# Side-chain swaps in a nanobody against a Brachyspira RNA 2',3'-cyclic phosphodiesterase

The target was an RNA 2',3'-cyclic phosphodiesterase from Brachyspira, or possibly one domain of it. The modelled site combined a helical surface with a neighbouring loop, and the binder was a 112-residue nanobody (VHH). Every structure and effect on binding described here is a computed estimate, and none was measured.

Target sequence: MRAFLALNIDENIKNKYHNLLLKKIDDNIAEVKFVNKNKMHITLVFFENINESDIEKIKSSLEKTSNVIKPFNILFEKLSYFTNKFNDINVLFVKANCKELDEYVKHLRDNINIKYDKKDFKSHLTLARVKKVHDNDKLKEIVNNISFEKSSFLANSITLYESDFVNYREIFTLTF

Starting nanobody: EVQLVESGGGLVQAGGSLRLSCVASGITLSDRFVAWYRQPPGNERDWVATILGSTPFYADSVKGRFTVSRDNAKNTLYLQMNSLEPEDTATYYCWDFATDIWGQGTLVTVSS

Structure prediction before any mutation:
Amino acid sequence: MRAFLALNIDENIKNKYHNLLLKKIDDNIAEVKFVNKNKMHITLVFFENINESDIEKIKSSLEKTSNVIKPFNILFEKLSYFTNKFNDINVLFVKANCKELDEYVKHLRDNINIKYDKKDFKSHLTLARVKKVHDNDKLKEIVNNISFEKSSFLANSITLYESDFVNYREIFTLTF
Amino acid sequence: EVQLVESGGGLVQAGGSLRLSCVASGITLSDRFVAWYRQPPGNERDWVATILGSTPFYADSVKGRFTVSRDNAKNTLYLQMNSLEPEDTATYYCWDFATDIWGQGTLVTVSS
Repeated sequence: MRAFLALNIDENIKNKYHNLLLKKIDDNIAEVKFVNKNKMHITLVFFENINESDIEKIKSSLEKTSNVIKPFNILFEKLSYFTNKFNDINVLFVKANCKELDEYVKHLRDNINIKYDKKDFKSHLTLARVKKVHDNDKLKEIVNNISFEKSSFLANSITLYESDFVNYREIFTLTF
Repeated sequence: EVQLVESGGGLVQAGGSLRLSCVASGITLSDRFVAWYRQPPGNERDWVATILGSTPFYADSVKGRFTVSRDNAKNTLYLQMNSLEPEDTATYYCWDFATDIWGQGTLVTVSS
């Protein structure tokens, strides 16, 4: 199955940022698909294909660490974007920062002993995926000019989700 | 072979201080996920403190009194224990996440 580990986000944070870009991007600038509020999260590790034995290994690894860490203080710094290989914006997100989370994810990935997507971990809260960009420079201008209010919260839970590209199904959650 | 060896335990009066050491062999402690636990007499093993790369975490019962640190040159993890209380009496263990190896422990006794 396709799956990912997610850092769960407080409802107050989701409420604050979910609407930040709604109705701010004309279709003639870009065609976007906004993430539903109930699907907002920070992805820690992505697994292209895992089985039930792998799920138990992931759970065991998280359980070993969950009792010996404290909640991560996540700072949301600014609105930003990723680009594809053609330099077109393809993801709109809130940049997140927590050195402790970065270190935790590194150790978790190094010791999980399951194949995972090895892209560098960049802590972020996805707001929208861009289907098509018609005017990349105007989209950048919109993102850079939107008033952004920084915030923080204490993250204390991680969920493994099965993903079928449309829906997320919770497999398990650990609280710390 | 990976080994963790704790030392520095002993008898101390309430309000006193001790520094525990955990010397590693077979691994290099720099940037590792390592922790201190303690087992009070007749009780289960409790988490005390962690160092995750460069970041420390503490159980609420020891925060502000205990400090975890690492000396990479000596391949040694330290636990500085200040303002000791009788409730801190326990055998103290170090633990490495990646190898799941425990030390044999060092006994700390805090008298009233």

Residues are numbered sequentially along each chain, without an antibody numbering scheme. On the target, the helical part of the site comprised S61, K64, T65, K99, E100, E103, Y104, H107 and N111, and the loop ran from N67 to K70. The nanobody met this surface with all three complementarity-determining regions (CDRs) and with framework residues Y37, W47 and D60. Each variant carried one swap and was compared with the running best, initially the starting design.

## CDR2 and the target loop

The first variant, F57W, enlarged a CDR2 ring that lay against target I69, K70 and E100. The predicted effect was negative. The tryptophan kept the same partners and binder F33 gained contact with target I69, but the salt bridge from binder D100 to target K64 disappeared. The larger ring may have shifted the nanobody enough to disturb a distant contact.

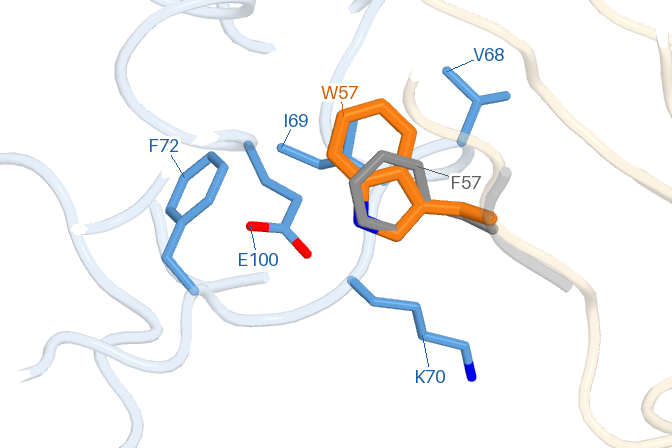
Binder swap F57W beside target I69, K70 and E100, with the old side chain gray, the new one orange and target residues blue. These views use one predicted model apiece and draw its polar contacts as dashes; the text counts only contacts that most of the models share.

T50D replaced a CDR2 threonine that was hydrogen-bonded to the backbone of target V68. This swap was predicted to destabilize the complex severely, and the variant could not be placed on the target with confidence. Aspartate normally cannot donate a hydrogen bond as a hydroxyl does, and its charge would probably be costly to bury beside a valine.

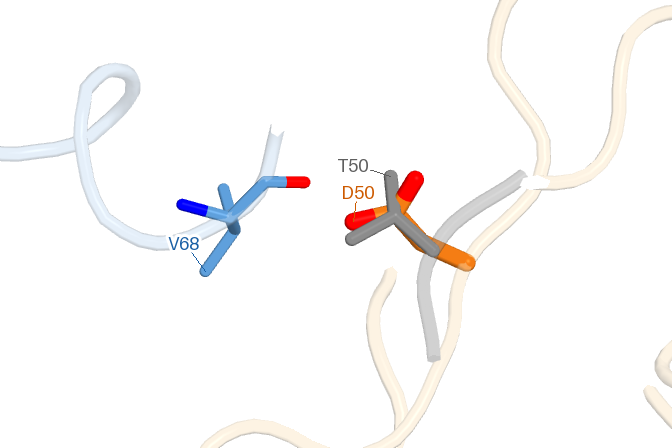
Binder swap T50D near target V68, with the variant laid onto the earlier design's pose.

## CDR3 and CDR1 against the helices

In CDR3, F97D put an acid in place of a ring resting on target K64, T65 and N111. It was expected to hurt. The aspartate made a salt bridge and a backbone hydrogen bond with K64, and both touched and hydrogen-bonded to target H107. Binder F33 also reached target I69, while binder D31 lost its backbone hydrogen bond to H107. The new polar contacts apparently did not repay the loss of the ring's broad packing surface, perhaps because water competes well for such groups.

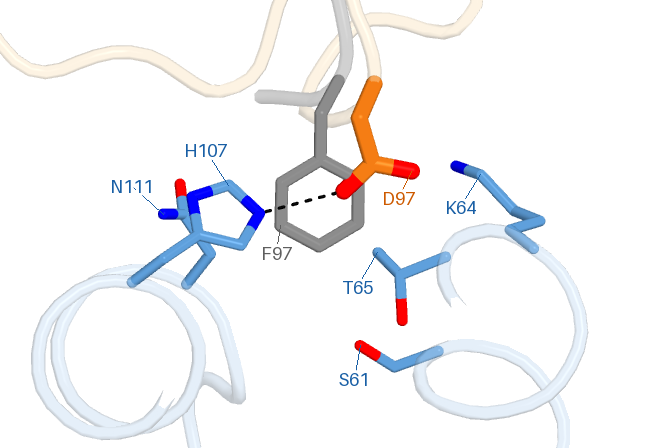
Binder swap F97D among target S61, K64, T65, H107 and N111.

R32N shortened and neutralized a CDR1 arginine that only grazed target H107. The variant was predicted to bind more weakly. The asparagine had no lasting contact with the target. Binder F33 left target Y104 and gained I69, binder F57 reached target F72, and the bridge between binder D100 and target K64 was lost. The arginine may therefore have mattered indirectly, by helping to position its neighbour F33.

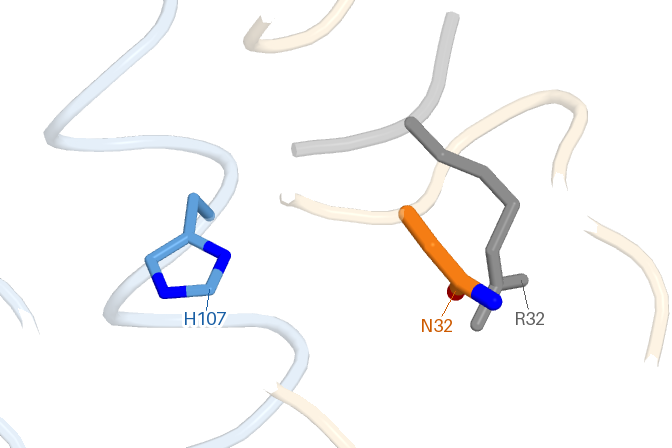
Binder swap R32N near target H107.

## The loop-facing side and the base of CDR1

F57Y added a hydroxyl to the CDR2 ring that contacted target I69, K70 and E100. It was predicted to be very harmful. The tyrosine still lay on I69 and K70 but no longer on E100. Its polar tip may have been hard to accommodate, although so small a change in contacts does not explain the size of the effect.

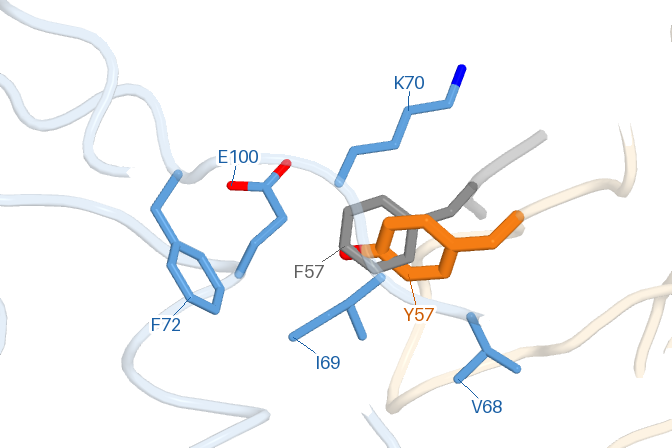
Binder swap F57Y beside target I69, K70 and E100.

V34M lengthened a CDR1 residue that had no persistent contact with the target. The swap was predicted to stabilize the complex, and the variant became the running best, so M34 was carried forward. The methionine made no lasting contact either, leaving the gain unexplained by the interface. This position usually points into the core of a nanobody, where better filling might steady the adjacent F33.

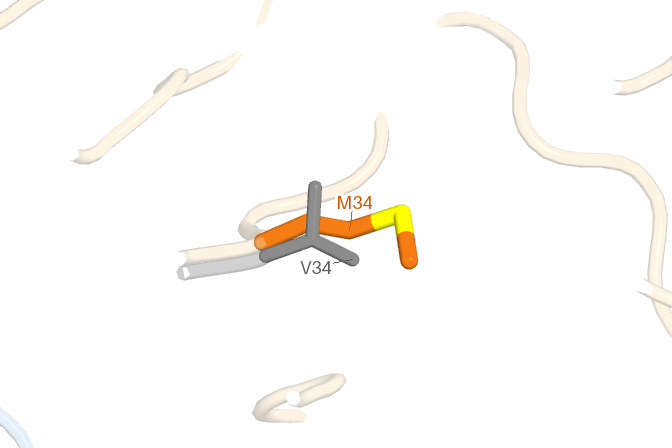
Binder swap V34M, with no target residue close enough to be drawn.

F57A cut the CDR2 side chain facing target I69, K70 and E100 down to a methyl group. The predicted effect was strongly negative. No reliable binding arrangement emerged, and a likely reason is that alanine was too short to cover the nonpolar surface of I69.

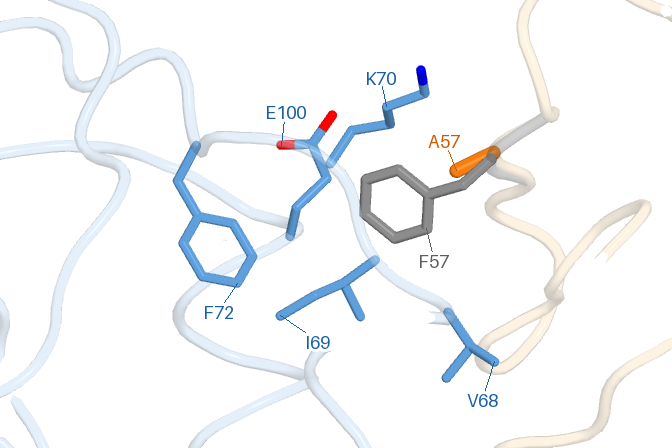
Binder swap F57A near target I69, K70 and E100, with the variant laid onto the earlier design's pose.

## Contacts along CDR2 and CDR1

T55P introduced proline where a CDR2 threonine sat against target E100. This was expected to hurt. The proline only brushed E100, although new backbone hydrogen bonds appeared from binder L52 to target H107 and from binder Y58 to target K70. Proline restricts the backbone and lacks both an amide hydrogen and a hydroxyl, so it may have reshaped the turn and suited this acidic patch less well.

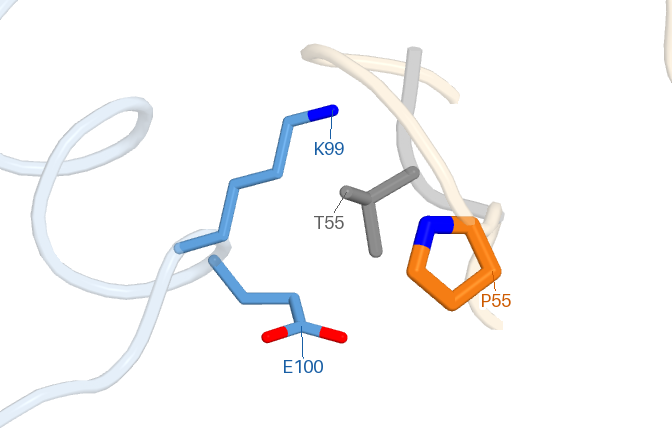
Binder swap T55P beside target K99 and E100.

With T50F, a large ring replaced the CDR2 threonine that bonded to the backbone of target V68. The swap was predicted to be highly harmful, and the model found no dependable placement for the nanobody. Phenylalanine cannot make that hydrogen bond and probably crowded the loop. Taken with T50D, this suggested a need for a small, uncharged hydrogen-bonding side chain.

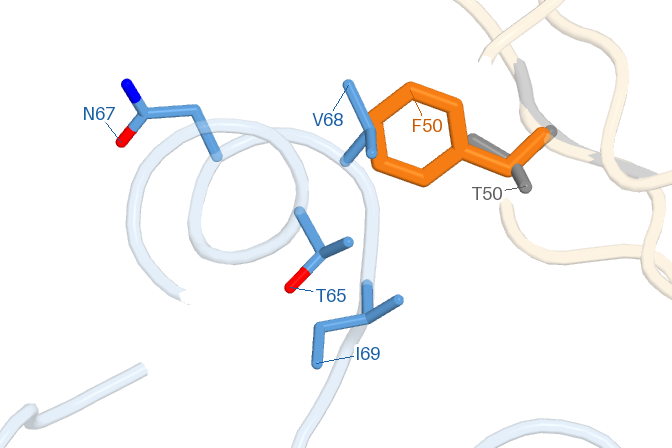
Binder swap T50F near target T65, N67, V68 and I69, with the variant laid onto the earlier design's pose.

D31G removed the side chain of a CDR1 residue that made a backbone hydrogen bond with target H107. Weaker binding was predicted. The glycine held no stable contact with the target. Even a bond made through the backbone can depend on the side chain, and here the added flexibility may have let CDR1 drift from the histidine.

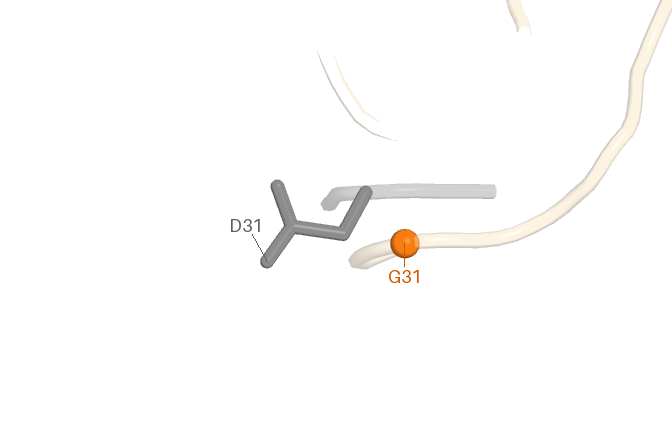
Binder swap D31G, with no target residue close enough to be drawn.

F57Y was then applied to the M34 background, in which binder F57 still touched target I69, K70 and E100. The predicted effect was negative, though less severe than before. Once more the tyrosine kept I69 and K70 and lost E100. The repeat supported the inference that a hydroxyl-tipped ring fitted this spot poorly.

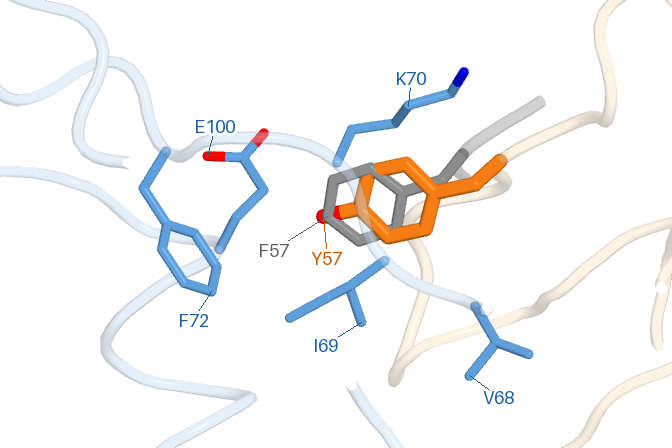
Binder swap F57Y in the M34 background, beside target I69, K70 and E100.

## The helical surface

A98L enlarged a CDR3 alanine that made only glancing contact with target N111. It was predicted to destabilize the complex. The leucine lay against target D110 and N111, and binder S54 gained a backbone hydrogen bond to target E103. Both of the leucine's partners are polar, so covering them with hydrocarbon may have displaced their water while offering little in return.

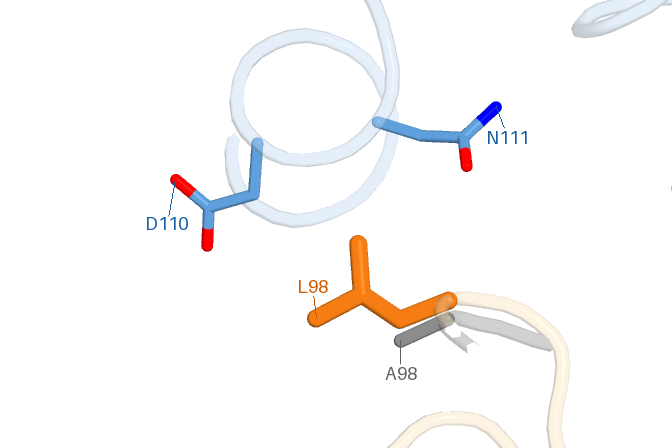
Binder swap A98L beside target D110 and N111.

L52F exchanged leucine for an aromatic ring at the CDR2 position nestled against target E103, Y104 and H107. The variant was predicted to bind much more weakly. The phenylalanine touched the same residues, so the contacts alone did not account for the drop. A rigid, flat ring may have fitted badly in a space that suited a smaller branched chain.

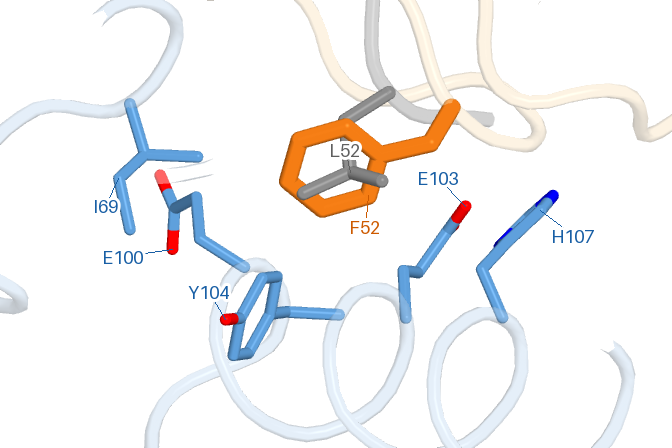
Binder swap L52F against target E103, Y104 and H107.

L52R placed a long, positively charged side chain at the same spot beside target E103, Y104 and H107. This was expected to hurt greatly, and the modelled complex had no trustworthy orientation. Although target E100 and E103 offered opposite charges nearby, arginine was probably too large and too polar for the space. Both replacements were consistent with a preference for a compact aliphatic residue.

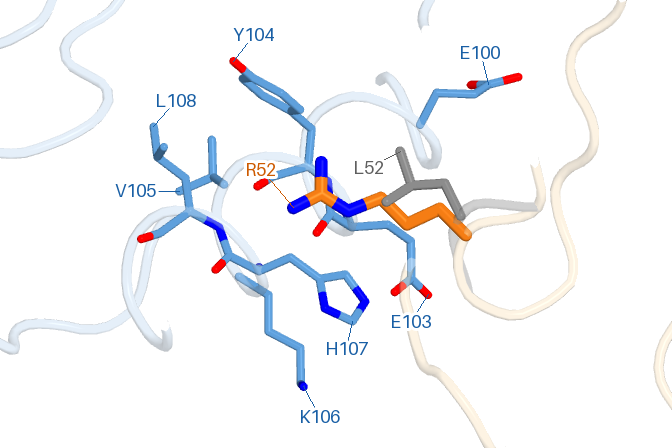
Binder swap L52R near target E100, E103, Y104 and H107, with the variant laid onto the earlier design's pose.

## CDR2 between the loop and the helices

F57L substituted a branched aliphatic chain for the ring on target I69, K70 and E100. It was predicted to be helpful, and L57 joined M34 in the running best. The leucine touched only I69. Elsewhere, binder A35 met target V68, binder Y58 formed a backbone hydrogen bond with target K70, and binder L52 lost contact with target H107. Binder K63 also came close to the like-charged K70, a possible cost. Leucine may have let the framework side settle closer to the loop while still covering I69, a balance that would fit the results for both the bulkier aromatics and alanine.

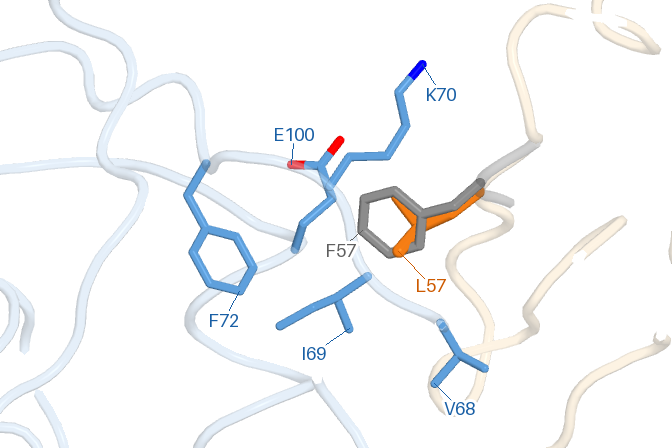
Binder swap F57L near target V68, I69, K70 and E100.

G53S gave a side chain to a CDR2 glycine that made a backbone hydrogen bond with target H107. The variant was predicted to bind more tightly and became the running best. The serine hydrogen-bonded to H107, and it also lay against target E103 and made a backbone hydrogen bond with it. Binder L52 gained contact with target E100, while binder S54 gained a hydrogen bond to target K99 and a backbone one to E103. Against this, target K64 lost its packing with binder W95 and D100 and its backbone hydrogen bond with binder F97. The small hydroxyl side chain seemed to anchor CDR2 on the helix firmly enough to outweigh those losses.

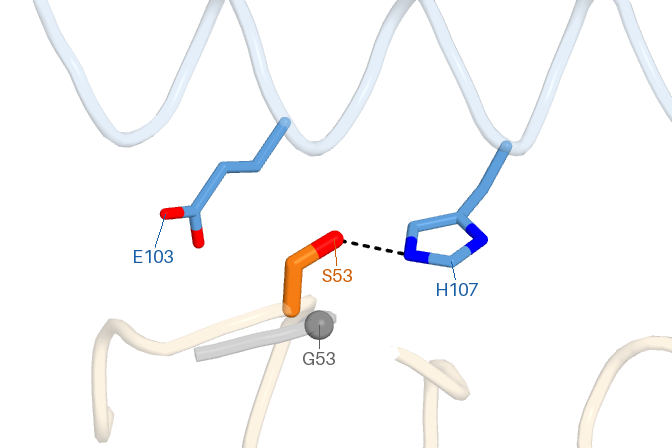
Binder swap G53S beside target E103 and H107.

## The resulting complex

The best design overall carried V34M, G53S and F57L. It was predicted to bind much more tightly than the starting nanobody, and its interface was modelled with confidence.

Final nanobody: EVQLVESGGGLVQAGGSLRLSCVASGITLSDRFMAWYRQPPGNERDWVATILSSTPLYADSVKGRFTVSRDNAKNTLYLQMNSLEPEDTATYYCWDFATDIWGQGTLVTVSS

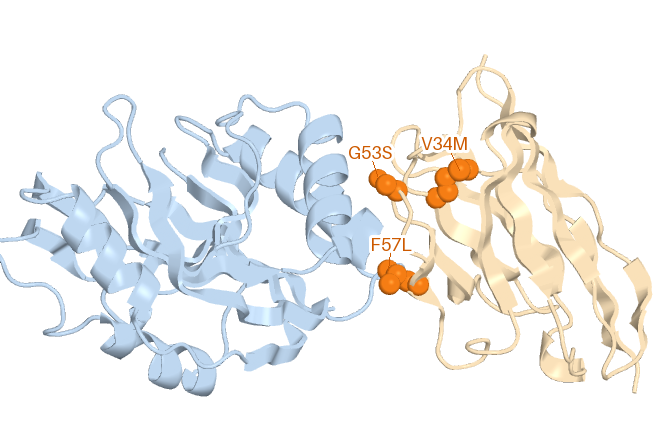
The whole final complex, with the target pale blue, the binder pale orange and the side chains that differ from the start shown as orange spheres.

## What the target wants from a binder

At the target loop, the predictions favored nonpolar cover for V68, supplied by binder F33, A35, Y37 and W47, together with a small hydroxyl residue at binder position 50 to bond to the V68 backbone. Target I69 was best matched by a medium-sized aliphatic residue at binder position 57. Target K70 was held by a salt bridge from binder D60 and a backbone hydrogen bond with binder Y58. Of these loop-facing positions, only 50 and 57 were varied, so the roles of the others rest on modelled contacts alone.

On the helices, the predictions favored leucine at binder position 52 against target Y104, followed by small hydroxyl residues at 53 to 55 to bond with target K99, E103 and H107. They also favored keeping the ring of binder F97 over target K64, T65, H107 and N111. In CDR1, the preferred residues were D31 and R32, with methionine in the supporting position 34.

The predictions disfavored an acid or a large ring at binder position 50, a ring or a long cation at 52, and aromatics or alanine in place of leucine at 57. They also went against glycine at 31, asparagine at 32, proline at 55, aspartate at 97 and leucine at 98. Added contacts were not enough on their own, and the modelled site favored side chains whose size and polarity matched the surface beneath them.